Biochemist: The target is the methicillin resistance regulatory protein MecI: MEKELTKVELQLMNVLWDKEAAFVNDILEALPDPKPAYNTVSTFMRILVNKGFVDYKAMGKSHQYFPLVSREAYMDYFLSGVKNTFFRGSFQSMLSFFAKKENLSKKQMDELIALLNENKR

The starting minibinder is: SDEERLLATAFLAIILGEAVRASPGDEDLRALHASAYDIVAYAAMTTPEQRRELRQEFLRSLLDVARRR

Backbone model:
Amino acid sequence: MEKELTKVELQLMNVLWDKEAAFVNDILEALPDPKPAYNTVSTFMRILVNKGFVDYKAMGKSHQYFPLVSREAYMDYFLSGVKNTFFRGSFQSMLSFFAKKENLSKKQMDELIALLNENKR
Amino acid sequence: SDEERLLATAFLAIILGEAVRASPGDEDLRALHASAYDIVAYAAMTTPEQRRELRQEFLRSLLDVARRR
Repeated sequence: MEKELTKVELQLMNVLWDKEAAFVNDILEALPDPKPAYNTVSTFMRILVNKGFVDYKAMGKSHQYFPLVSREAYMDYFLSGVKNTFFRGSFQSMLSFFAKKENLSKKQMDELIALLNENKR
Repeated sequence: SDEERLLATAFLAIILGEAVRASPGDEDLRALHASAYDIVAYAAMTTPEQRRELRQEFLRSLLDVARRR
């Protein structure tokens, strides 16, 4: 399943990846304050099931949710999307964007190019 | 903005991932990759202030390694 996750969906996935399996109350306990309502989390868990990221087992009256997509698999998918969006991840374009956002000097930029550009052969 | 800096960090995670694959025994590159990767991977569980602090530590480490090489 290679669908983009919203910020809230990713937050819930991070909780589930850390816990491996969880009930909605366990997820609520792990979320930062202010906590959303129980029904809000339950609704998002159903959305994640429909997206193919999560499944569940019936454990008595409650559902224990678990991830179907690993953190590593999602991150690989996400970073591949970023790379492809920016002209197949041009080294120079990506590094220049970083250097601009961090206000790097020309000397620092040259040092980074030397460190990161193993393809100079 | 926090979103733009997070994107910039994701770019470095991509670049560092490629560098690690080319030099798998380089512990400095592996540590740098892990730092950038974790900032991006846990962005939904951190505050913008926490991310700023993590990015500053990542940048310092990155530039230190670059200067040493």

Structural biologist: All structures and binding effects here are computed, not measured.

Biochemist: In the binder's third helix, L63 rests against the target's L104, Q108 and L112. What does L63E do?

Structural biologist: Computed binding goes down sharply, and no reliable complex emerges. A charge is probably costly between two target leucines.

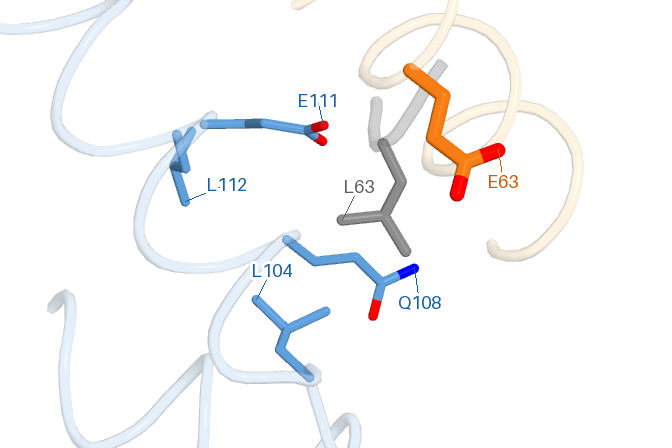
L63E near target L104, Q108 and L112, with the old side chain gray, the new one orange and target residues blue. Each close-up shows one of several predicted models, with close polar atoms joined by dashes; the text follows the consensus of the predictions, so the two can differ.

Biochemist: On the same helix, F58 contacts the target's F98. How about F58M?

Structural biologist: It is predicted to be strongly deleterious, leaving the binding mode uncertain. Flexible methionine may be a poor substitute for a flat ring against another aromatic.

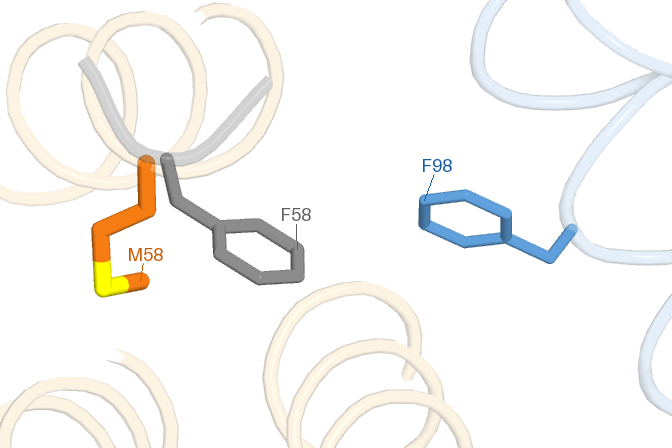
F58M beside target F98.

Biochemist: A8, in the first helix, sits against the target's F97, F98 and K101. And A8M?

Structural biologist: Computed binding goes down. Methionine keeps those partners and binder F11 reaches target F91, but the binder's E4, R5 and L7 each lose a contact, including R5's hydrogen bond to the target's K101 backbone. The extra bulk probably pushes this end of the helix away.

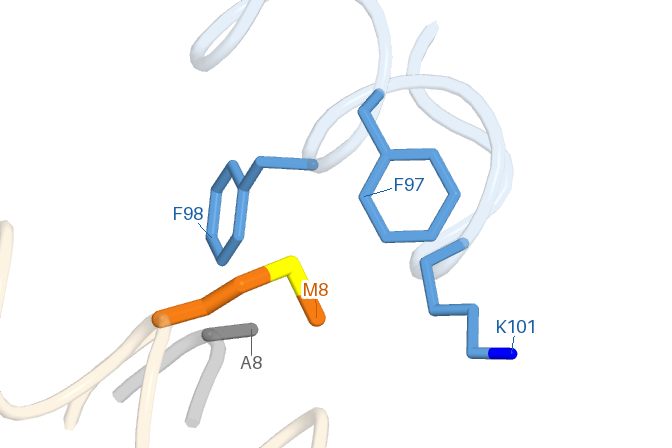
A8M with target F97, F98 and K101.

Biochemist: Back to L63 and its target partners L104, Q108 and L112: what about L63N?

Structural biologist: That is predicted to be highly deleterious, with no dependable placement of the binder. Asparagine is uncharged, so the problem it shares with glutamate is likely polarity where hydrophobic packing is needed.

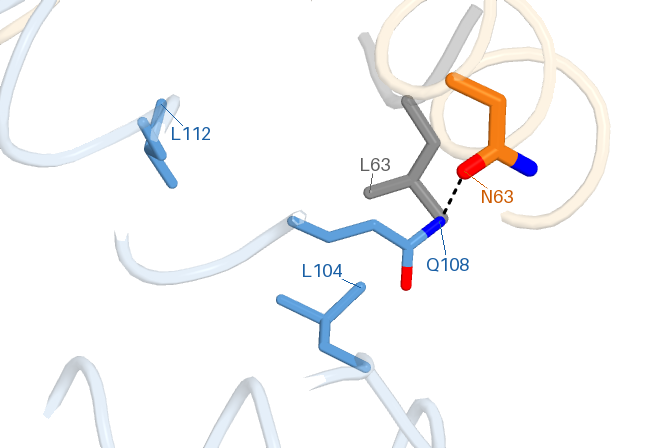
L63N with target L104, Q108 and L112.

Biochemist: A10, in the first helix, only grazes the target's L79. What happens with A10L?

Structural biologist: Computed binding goes down steeply, and the complex cannot be modelled with confidence. Leucine may crowd the interface or the binder's own helices.

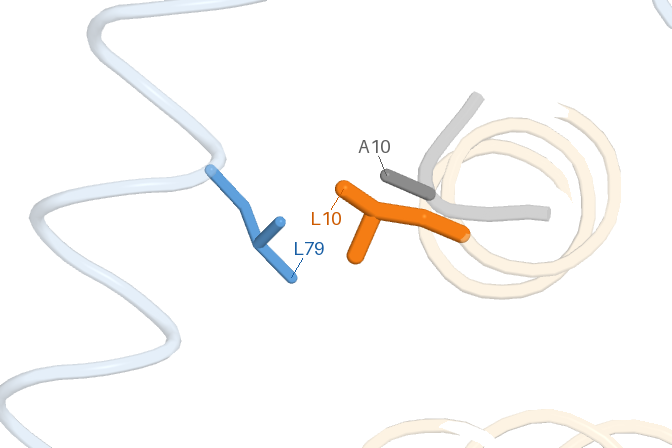
A10L near target L79.

Biochemist: Farther along, L16 touches the target's L116. How does L16F fare?

Structural biologist: The mutation is predicted to be deleterious. The ring keeps L116 and adds the target's L115, but binder L29 shifts from L115 to N119, while binder M45 and L63 lose target Q11 and L112, respectively. It seems to gain its contact at the expense of others.

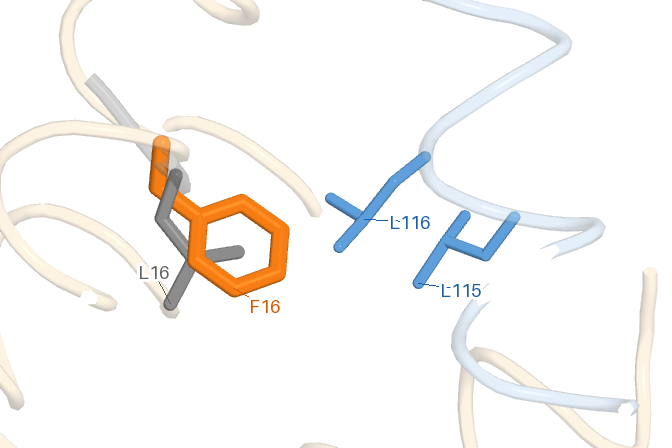
L16F with target L115 and L116.

Biochemist: In the second helix, Y42 lies against the target's R71. What about Y42R?

Structural biologist: Computed binding goes up, and this variant becomes the template, the design that further mutations build on. R42 forms a salt bridge with the target's D18, and binder M45 picks up target P32. The new charge pair apparently outweighs having the positive R71 nearby.

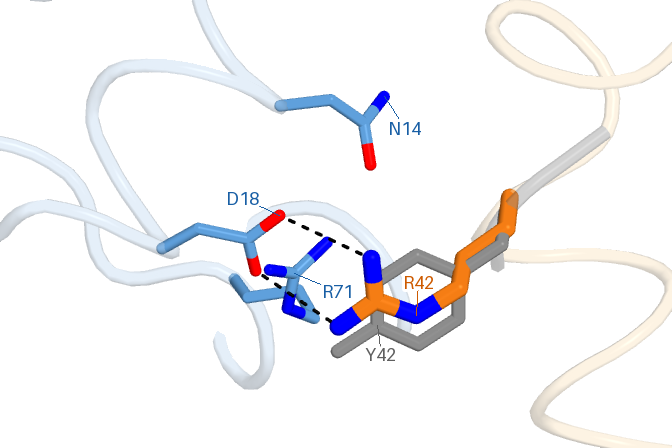
Y42R with target N14, D18 and R71.

Biochemist: E18, in the binder's first helix, forms a salt bridge with the target's K83 but lies near its E118. And E18D?

Structural biologist: It is predicted to be neutral, so the template keeps E18. The shorter aspartate hardly reaches K83 but also avoids E118, so lost attraction and relieved repulsion may cancel.

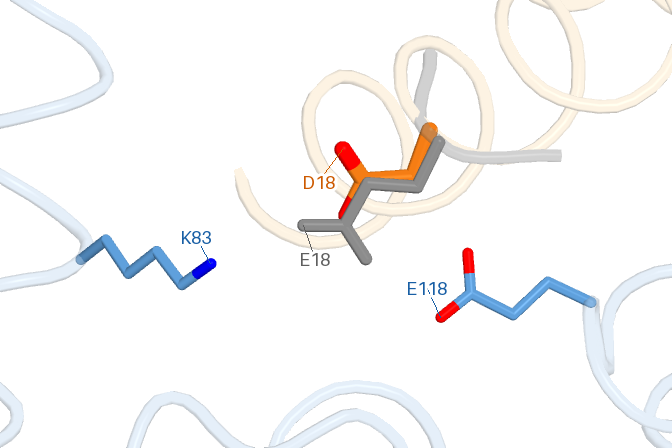
E18D with target K83 and E118.

Biochemist: I15, on that helix, nestles among the target's F91, M94, L95 and L116. What does I15Y do?

Structural biologist: Computed binding goes down by a large margin. Tyrosine retains only F91 and M94, while binder V40 and M45 lose target F78 and P32, respectively. A long ring with a polar tip probably fits this hydrophobic pocket poorly.

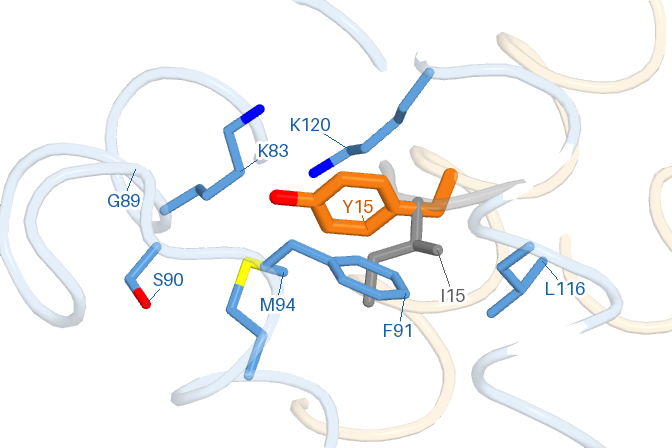
I15Y with target residues including F91, M94 and L116.

Biochemist: One turn earlier, F11 contacts the target's V82, F86, M94 and F97. How about F11E?

Structural biologist: The change is predicted to be severely deleterious, and no trustworthy pose results. Burying a carboxylate among those nonpolar side chains is the likely penalty.

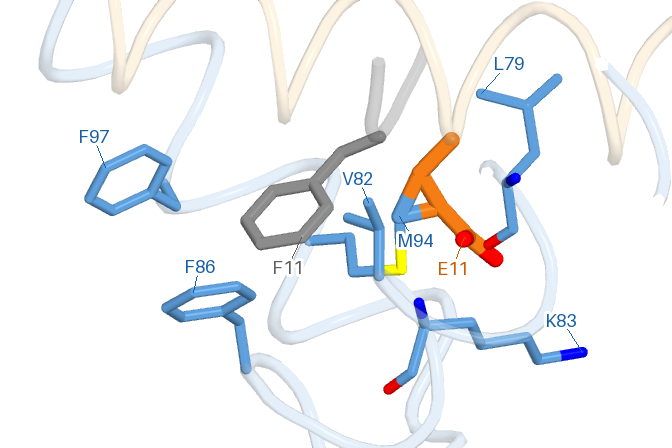
F11E with target V82, F86, M94 and F97.

Biochemist: A44, in the second helix, touches the target's L10 and Q11, and its backbone hydrogen-bonds to Q11. What about A44V?

Structural biologist: This is predicted to be beneficial, and V44 joins R42 in the template. Valine preserves those interactions and adds the target's K7, though binder V40 loses target F78. It plausibly fills a little spare room.

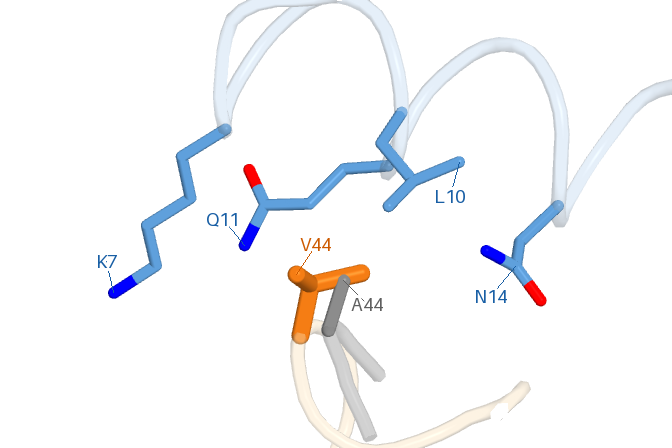
A44V with target K7, L10, Q11 and N14.

Biochemist: With V44 now against the target's K7, L10 and Q11, what does V44I do?

Structural biologist: Computed binding goes down dramatically, so valine stays. Isoleucine holds only K7; the backbone hydrogen bond disappears, as does binder M45's contact with target Q11. One more carbon seems to overfill the space.

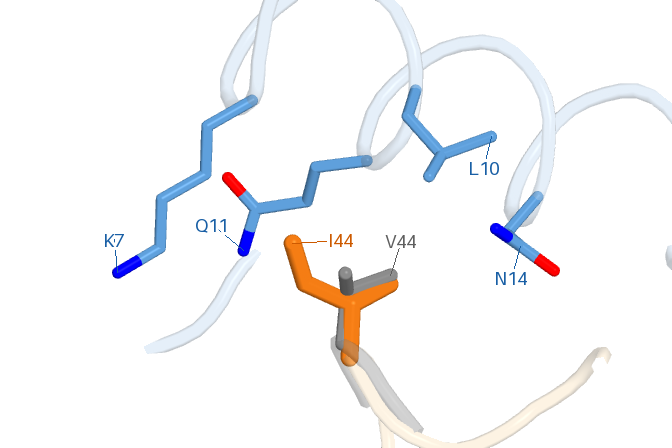
V44I with target K7, L10, Q11 and N14.

Biochemist: Returning to F11, which meets the target's V82, F86, M94 and F97, how does F11A fare?

Structural biologist: Computed binding goes up, and the template takes on A11. Alanine keeps only M94 of those partners, but both it and binder L7 now touch the target's F87. Removing the ring may make room for F87, while alanine, unlike glutamate, keeps the site nonpolar.

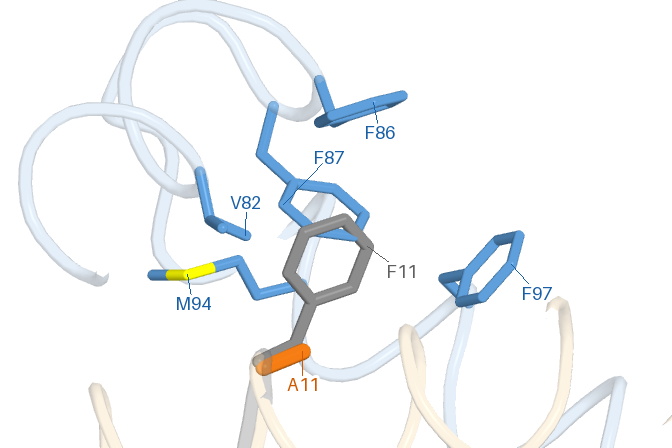
F11A with target V82, F86, F87, M94 and F97.

Biochemist: R69, at the binder's tail, touches the target's L115 and forms a salt bridge with E118. And R69Y?

Structural biologist: The swap is predicted to be neutral, and R69 remains. Tyrosine gives up the salt bridge but lies against the target's A114 and L115, perhaps an even trade.

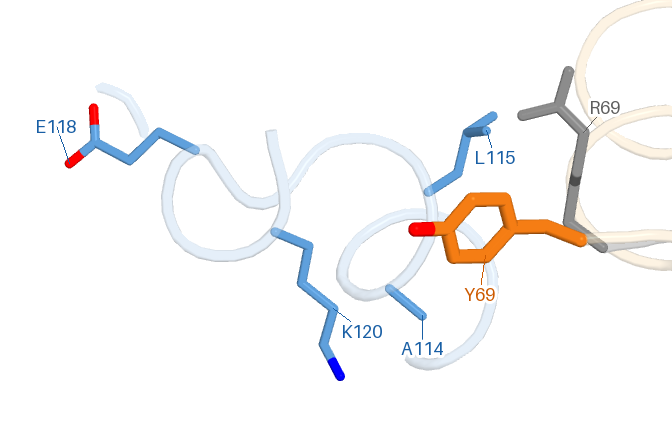
R69Y with target A114, L115 and E118.

Biochemist: I14, in the first helix, contacts the target's L79, V82, K83 and M94. What happens with I14V?

Structural biologist: Computed binding barely moves, so the template keeps I14. Valine loses V82, and binder A41 loses its backbone hydrogen bond to target N14. However, the binder's A10, A13 and V40 gain target V82, L79 and F78, respectively, which may compensate.

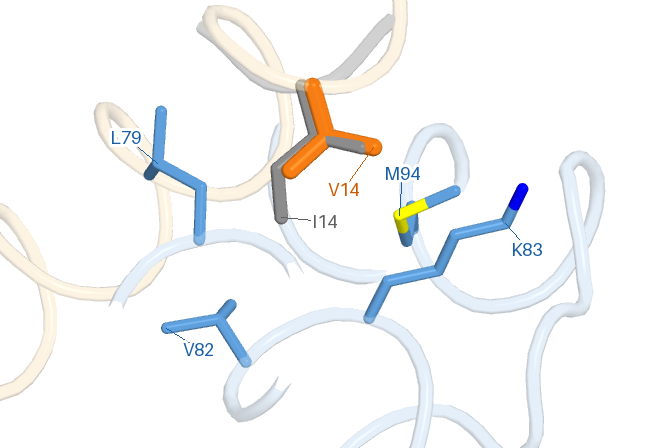
I14V with target L79, V82, K83 and M94.

Biochemist: D26, in a binder loop, has no lasting contact with the target. What about D26N?

Structural biologist: It is predicted to be neutral and is not carried forward. Asparagine just brushes the target's N119, so the charge here probably matters little.

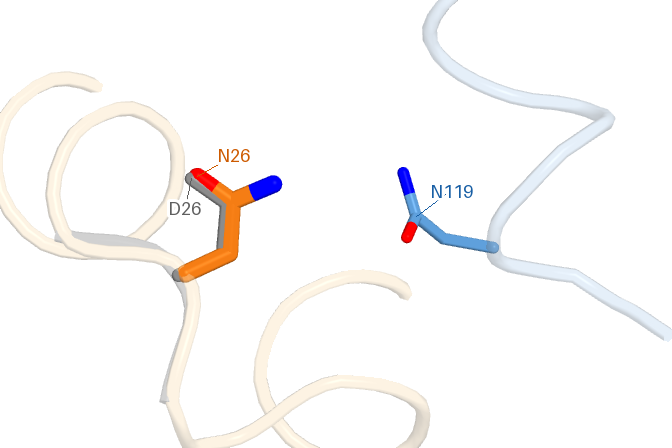
D26N near target N119.

Biochemist: Which design is best overall?

Structural biologist: The one carrying Y42R, A44V and F11A. Its computed binding is far above the starting design's, and its interface is modelled with confidence: SDEERLLATAALAIILGEAVRASPGDEDLRALHASAYDIVARAVMTTPEQRRELRQEFLRSLLDVARRR

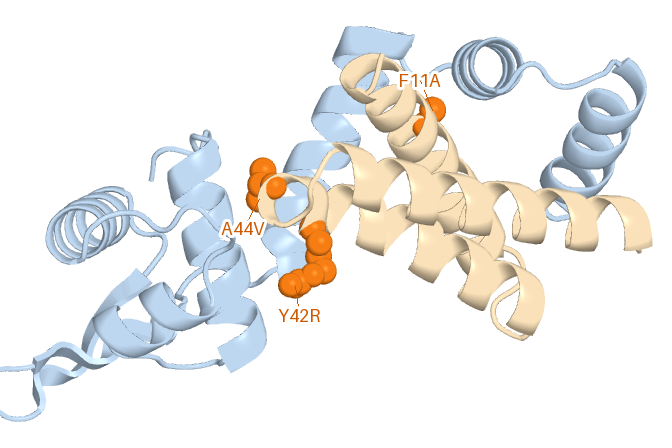
The final complex, with the target pale blue, the binder pale orange and side chains that differ from the start as orange spheres.

Biochemist: What does this target want from a binder?

Structural biologist: The predictions favor closely fitted nonpolar side chains. On the binder's first helix, that means small residues at 8, 10 and 11, isoleucine or valine at 14, isoleucine at 15 and leucine at 16, together covering the target's hydrophobic surface from L79 to L116. On the third helix, they favor an aromatic at 58 against target F98, and leucine at 63 against target L104 and L112. On the second, they favor arginine at 42 to pair with target D18, and valine at 44 beside target K7, L10 and Q11.

Binder positions 18, 26 and 69 tolerate the substitutions tried. What the predictions disfavor is charge at 11, polarity at 63, methionine at 58, and extra bulk at 8, 10, 15 and 16 or beyond valine at 44.